Side-chain replacements in a minibinder against a Clostridium metallophosphoesterase family protein

A phenylalanine near the target's C-terminus is the most distinctive residue of this site, offering a binder both an aromatic ring to lean on and a backbone to pair with. The target is a metallophosphoesterase family protein from Clostridium sp., and its partner is a 73-residue minibinder. Every structure here, like every gain, loss or tie, is computed rather than measured.

Target sequence: MKIGIISDTHLSKHLSKLDNFLDNHLKGVDLIIHAGDYTSTNVIDTIKRRTKFIGVYGNNDNSSIKKLTSQTYILILEGYKIGICHGDGCKSQTIDNVTETFKNKKLDIIIYGHSHKPCIFTKGKTLFLNPGSCTNKRREPMFSYIILDLNENCPISTSMHFFS

Starting binder: MARFEYTVTFPLDPDDEVEVEITFEVDEDDDYIILTVQVGDDLLVLKFDKDGNLIKLVYVGDSDFSIRRLWRR

That phenylalanine is F162. The binder's sixth strand runs alongside it, with F65, I67, R69 and W71 making backbone hydrogen bonds to target F162, M160, T158 and I156, respectively. All replacements below are in the binder, and each design builds on the best design so far.

With S66H + L70M, predicted binding deteriorates sharply relative to the starting design. Binder S66 originally rests against target H161, and L70 against target S157. The variant has no reliable placement, so there are no new contacts to compare. A histidine might crowd H161, but its effect cannot be separated from the methionine's.

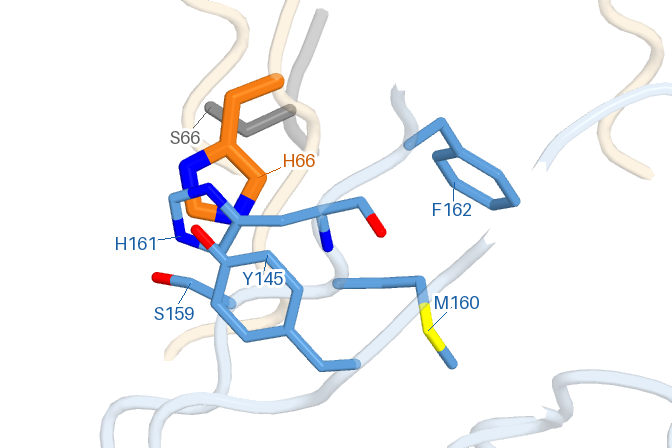
S66H is overlaid on the earlier pose, with the old side chain gray, the new one orange and target residues, including H161, blue. Throughout, dashed lines are the polar contacts of just the one model drawn; the discussion ignores those that don't recur across predictions.

Given F65M + R68I, the binder is predicted to fall far short of the starting design. The F65 ring lies against target M142 and F162, while binder R68 touches target S159. After the change, no bound arrangement is convincing. Methionine keeps the hydrophobic character but gives up the flat ring, which may be part of the cost.

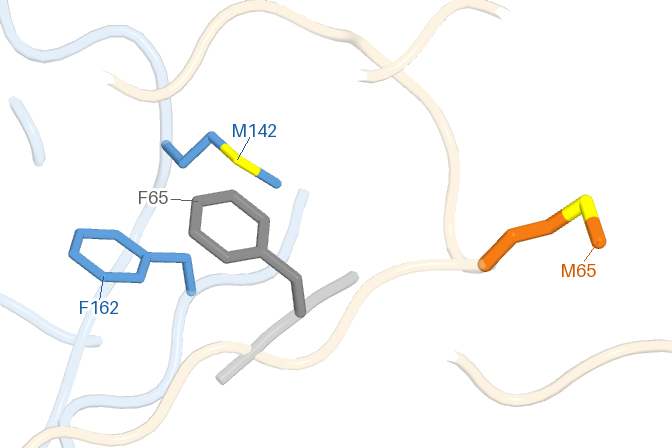
F65M is laid onto the earlier pose beside target M142 and F162.

Per the model, binding after N53M + R73S moves far below that of the starting design. Binder N53 sits against target F121 and hydrogen-bonds to T122, including its backbone, while binder R73 forms a salt bridge with target D108. Methionine lacks the amide and serine lacks the charge, so either could explain why the binder no longer docks with any certainty.

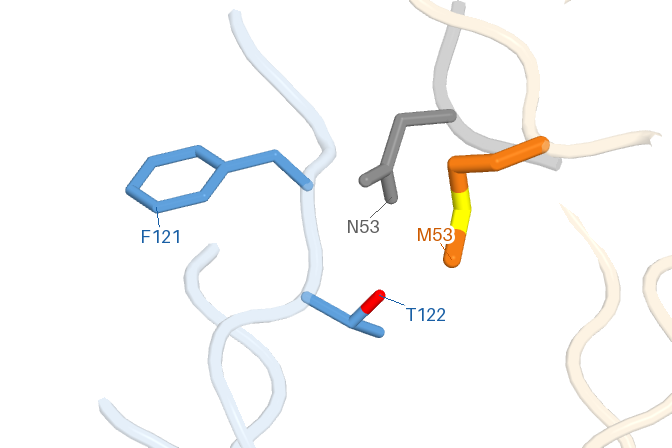
N53M is superimposed on the earlier pose near target F121 and T122.

L57F + R68K is a large predicted gain for binding. Position 57, on the binder's fifth strand, touches target F162 both before and after, and K68 keeps the arginine's contact with target S159. Binder I67 now also reaches F162. The phenylalanine plausibly fills out a hydrophobic cluster around the target's ring, though the lysine may contribute too. Both replacements are carried forward.

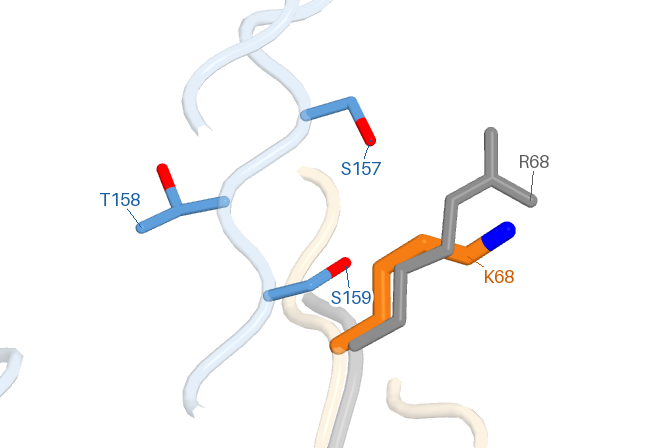
R68K is shown alongside target S157, T158 and S159.

For V26F + F57K, modelled binding deteriorates greatly against the best design so far. K57 loses the contact with target F162 and finds no lasting substitute. Binder loop position 26, previously without a regular partner, now meets target P141, but with the binder in a different pose. A charged amine is probably a poor neighbor for F162.

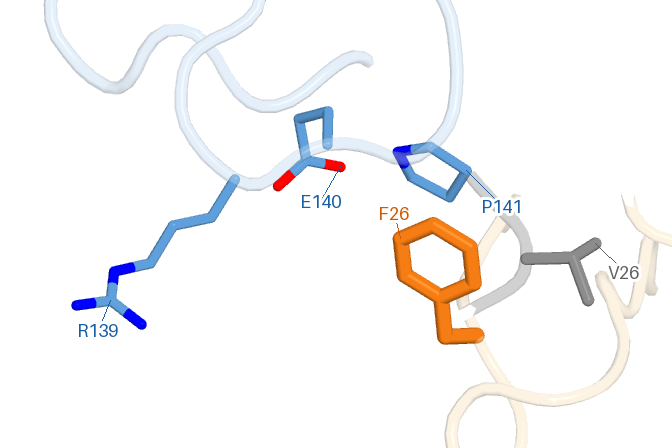
V26F appears near target R139, E140 and P141, with the old binder laid onto the new pose.

The binder carrying N53Q + F57H is expected to underperform the best design so far by a wide margin. Glutamine lengthens the side chain that hydrogen-bonds to target T122, and histidine offers target F162 a smaller, more polar ring. Either could loosen the fit, but the resulting complex is too uncertain to show how.

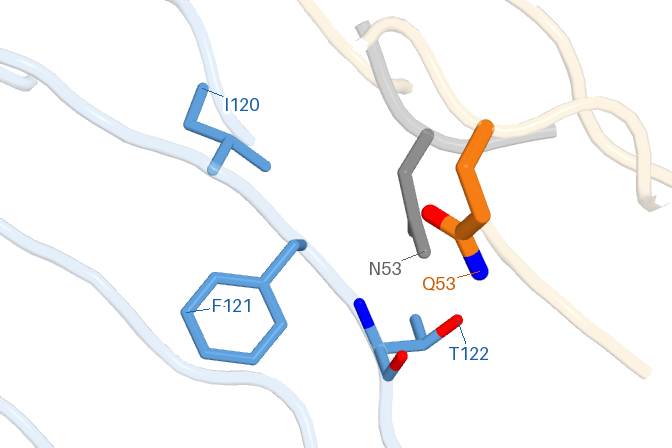
N53Q is placed on the earlier pose next to target I120, F121 and T122.

After R69H + W71I, computed binding moves steeply downward. Binder W71 nestles among target T122, K125, T126, L127 and I156, a spread that isoleucine is unlikely to cover. Binder R69 pairs with target T158 through its backbone, which histidine could do in principle. That makes the lost tryptophan the likelier cause, although no dependable pose emerges to check it.

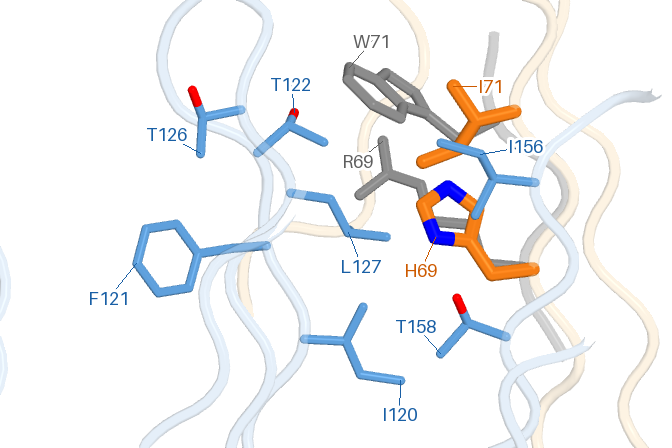
W71I and R69H are drawn with target residues including T122, L127, I156 and T158.

F65K + R72M is a heavy loss for predicted binding. It puts a charge where the binder's ring meets target M142 and F162, and removes one from the loop residue resting on target P155. The model cannot settle on a placement. Lysine seems ill suited to that hydrophobic patch, but R72M may share the blame.

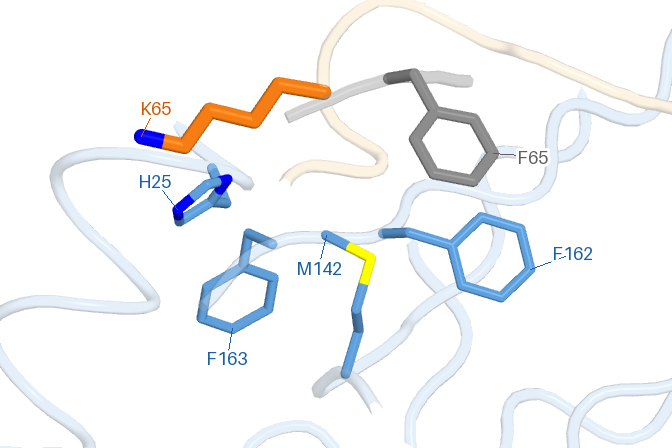
F65K is overlaid on the earlier pose among target H25, M142, F162 and F163.

With D64I + W71H, predicted binding deteriorates severely. Binder D64 lies in a loop against target F163, where isoleucine might look reasonable, while histidine keeps a ring at 71 but has much less surface to offer target L127 and I156. The new contacts cannot be read reliably. The result fits a need for tryptophan without isolating it.

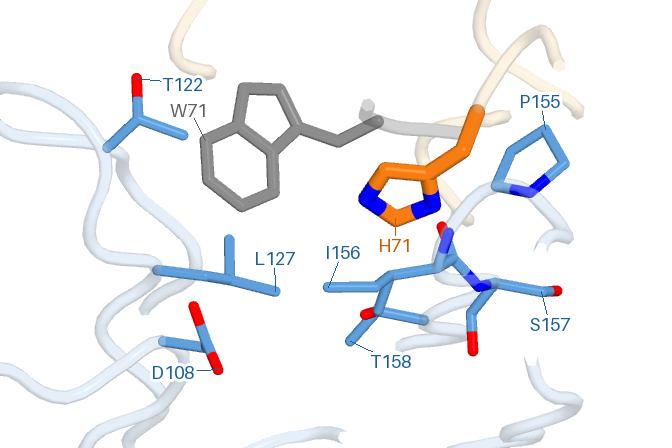
W71H is set onto the earlier pose, with target T122, L127 and I156 among its surroundings.

Given L46M + L70I, the binder is predicted to outperform the best design so far. I70 retains the leucine's contact with target S157 and adds P155, although binder I67 slips away from target F162. Position 46, on the fourth strand, has no consistent target contact in either form. Beta-branched isoleucine suits a strand and may fit better here, but an indirect effect of M46 is possible. Both are kept, joining F57 and K68.

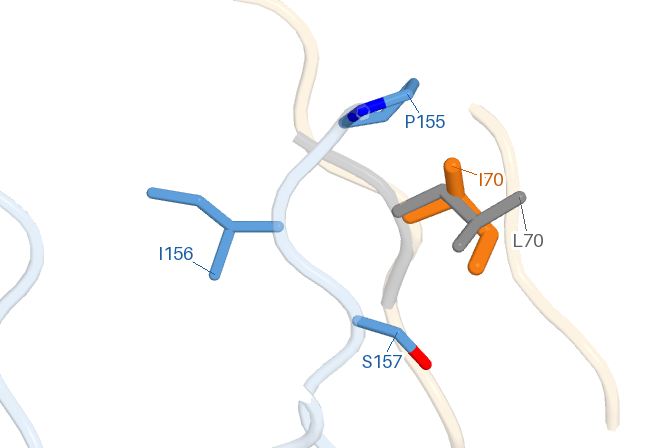
L70I is shown against target P155, I156 and S157.

Per the model, binding after D62G + F65Y moves neither up nor down appreciably. Y65 preserves the phenylalanine's contacts with target M142 and F162, including the backbone hydrogen bond, and binder I67 touches F162 again. Loop position 62 has no stable target partner before or after. Tyrosine apparently supplies the same useful ring, but the pair is not adopted.

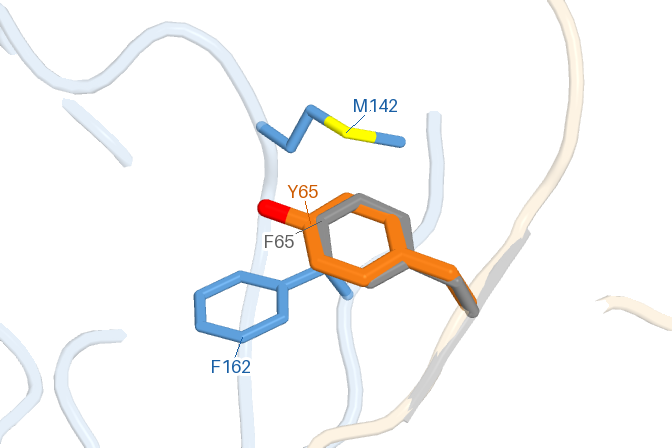
F65Y is drawn beside target M142 and F162.

T36V + F65Y is essentially binding-neutral in the prediction. Position 36, on the binder's third strand, stays out of regular contact with the target, and Y65 again does the phenylalanine's job. Binder F57 picks up target M160, and I67 picks up target F162. These extra contacts bring no evident benefit, and the best design so far stands.

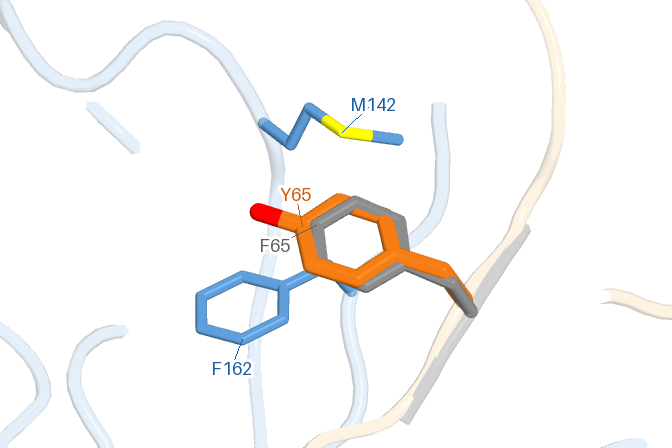
Target M142 and F162 are shown with the F65Y replacement.

For S63A + F65Y, modelled binding persists about unchanged. Binder loop residue 63 only grazes target M142 as either serine or alanine. Y65 holds the existing contacts, and binder F57 and I67 again gain target M160 and F162, respectively. Ties with different accompanying replacements suggest that the added hydroxyl is simply tolerated. Neither change is retained.

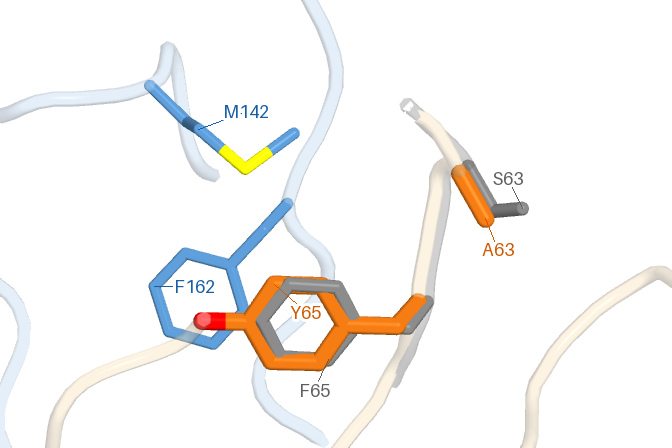
F65Y and S63A appear together near target M142 and F162.

The binder with N53E + F57R is predicted to underperform the best design so far badly. E53 still touches target F121 and bonds to the T122 backbone, but loses the hydrogen bond to that threonine's side chain. R57 stays against target F162 and adds a hydrogen bond to the P118 backbone. With so much contact preserved, the penalty may come from partly burying charges beside aromatic rings.

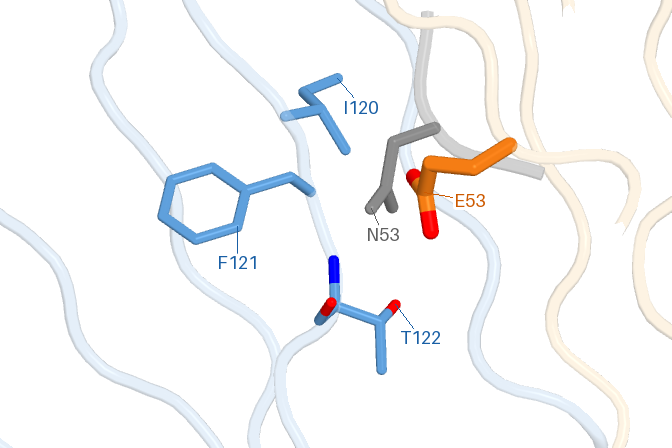
N53E is shown with target I120, F121 and T122.

After N53Q + F57W, computed binding moves downward. Q53 keeps the asparagine's hydrogen bonding and also presses against target T122, while W57 extends beyond target F162 to P118 and M160. Elsewhere, binder R73 loses a hydrogen bond that it makes to the target K125 backbone in the best design so far. The bulkier residues may nudge the binder out of position, but the contacts do not clearly explain the decline.

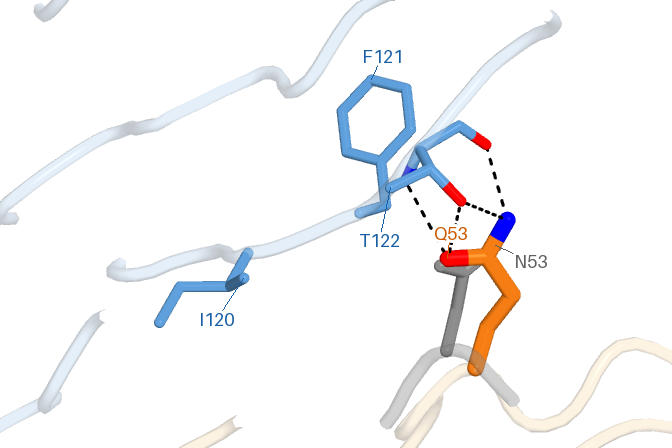
N53Q is drawn next to target I120, F121 and T122.

D64E + R73A is a major predicted loss for binding. E64 keeps the aspartate's charge and its contact with target F163. A73, however, gives up the salt bridge to target D108 and the hydrogen bond to the K125 backbone, and merely brushes K125. Losing this terminal anchor is the more plausible cause, though the two replacements are not tested apart.

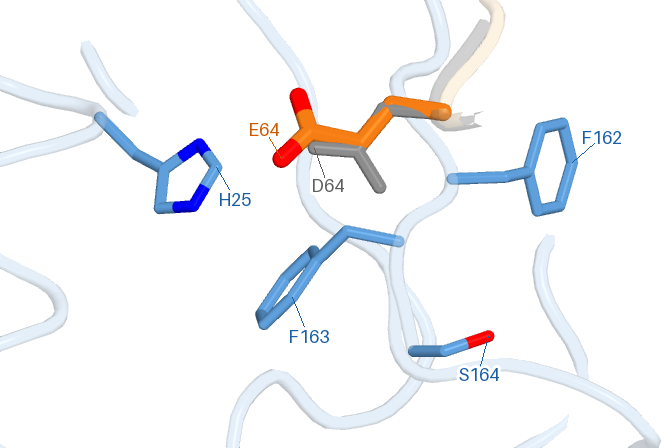
D64E is shown among target H25, F162, F163 and S164.

With N53Q + F65E, expected binding deteriorates drastically. The amide facing target T122 is lengthened again, and a carboxylate replaces the ring against target M142 and F162. No trustworthy complex results. A need for an aromatic residue at 65 would fit the designs with methionine, lysine, glutamate and tyrosine alike.

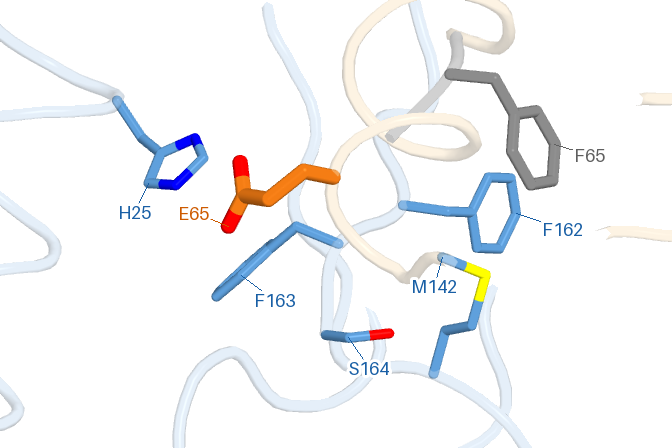
F65E is laid onto the earlier pose near target residues including M142, F162 and F163.

Given I67F + R69H, the binder falls far behind the best design so far in the model. Both positions keep their backbone bonds to target M160 and T158. F67 adds contacts with target I120, M160 and F162, H69 also reaches I120, and binder F4 meets target T122. Meanwhile, binder K68 leaves target S159, and R73 loses its bond to the target K125 backbone. Extra bulk in the middle of the strand may disturb how the rest of it sits.

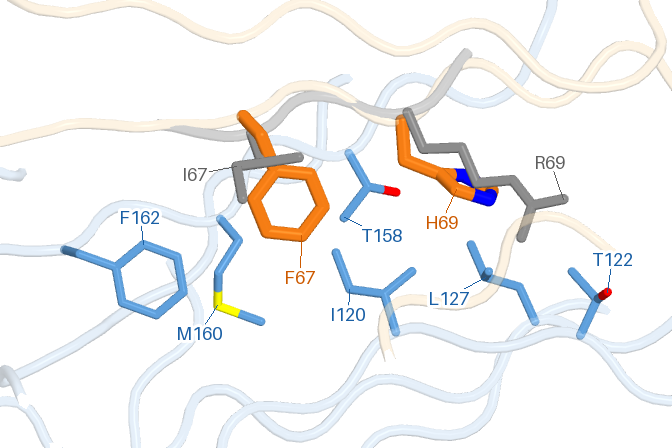
R69H and I67F are shown with target residues including I120, T158, M160 and F162.

The best design overall carries L46M + L57F + R68K + L70I. It is predicted to bind far better than the start, and its interface is modelled with confidence.

Final binder: MARFEYTVTFPLDPDDEVEVEITFEVDEDDDYIILTVQVGDDLLVMKFDKDGNLIKFVYVGDSDFSIKRIWRR

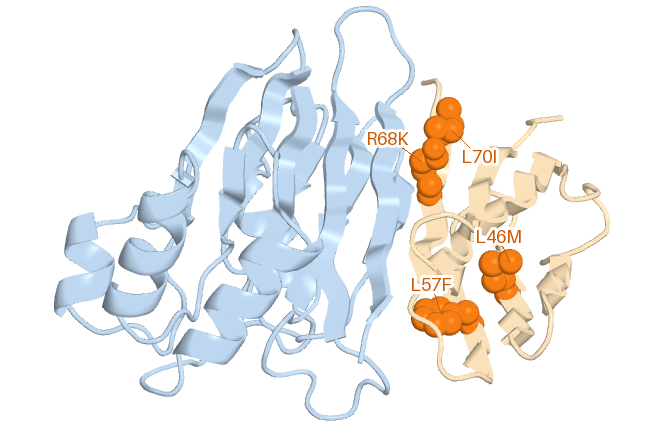
The whole final complex has the target in pale blue and the binder in pale orange, with side chains that differ from the start as orange spheres.

For this target, the predictions favor a binder strand that pairs with the backbone from I156 to F162 and has an aromatic residue at each end. That means phenylalanine or tyrosine at binder 65, against target M142 and F162, and tryptophan at 71, against the patch around target L127 and I156. They also favor phenylalanine at 57 beside target F162, asparagine at 53 to hydrogen-bond with target T122, and arginine at 73 to pair with target D108. Along the strand, the preferred design has isoleucine at 67 and 70 and lysine at 68.

Because the replacements come in pairs, these individual preferences remain inferences. The predictions argue against charges at binder 53, 57 or 65, a smaller residue at 71, a shortened side chain at 73, and rings at 67 and 69 together, even where such changes create new contacts.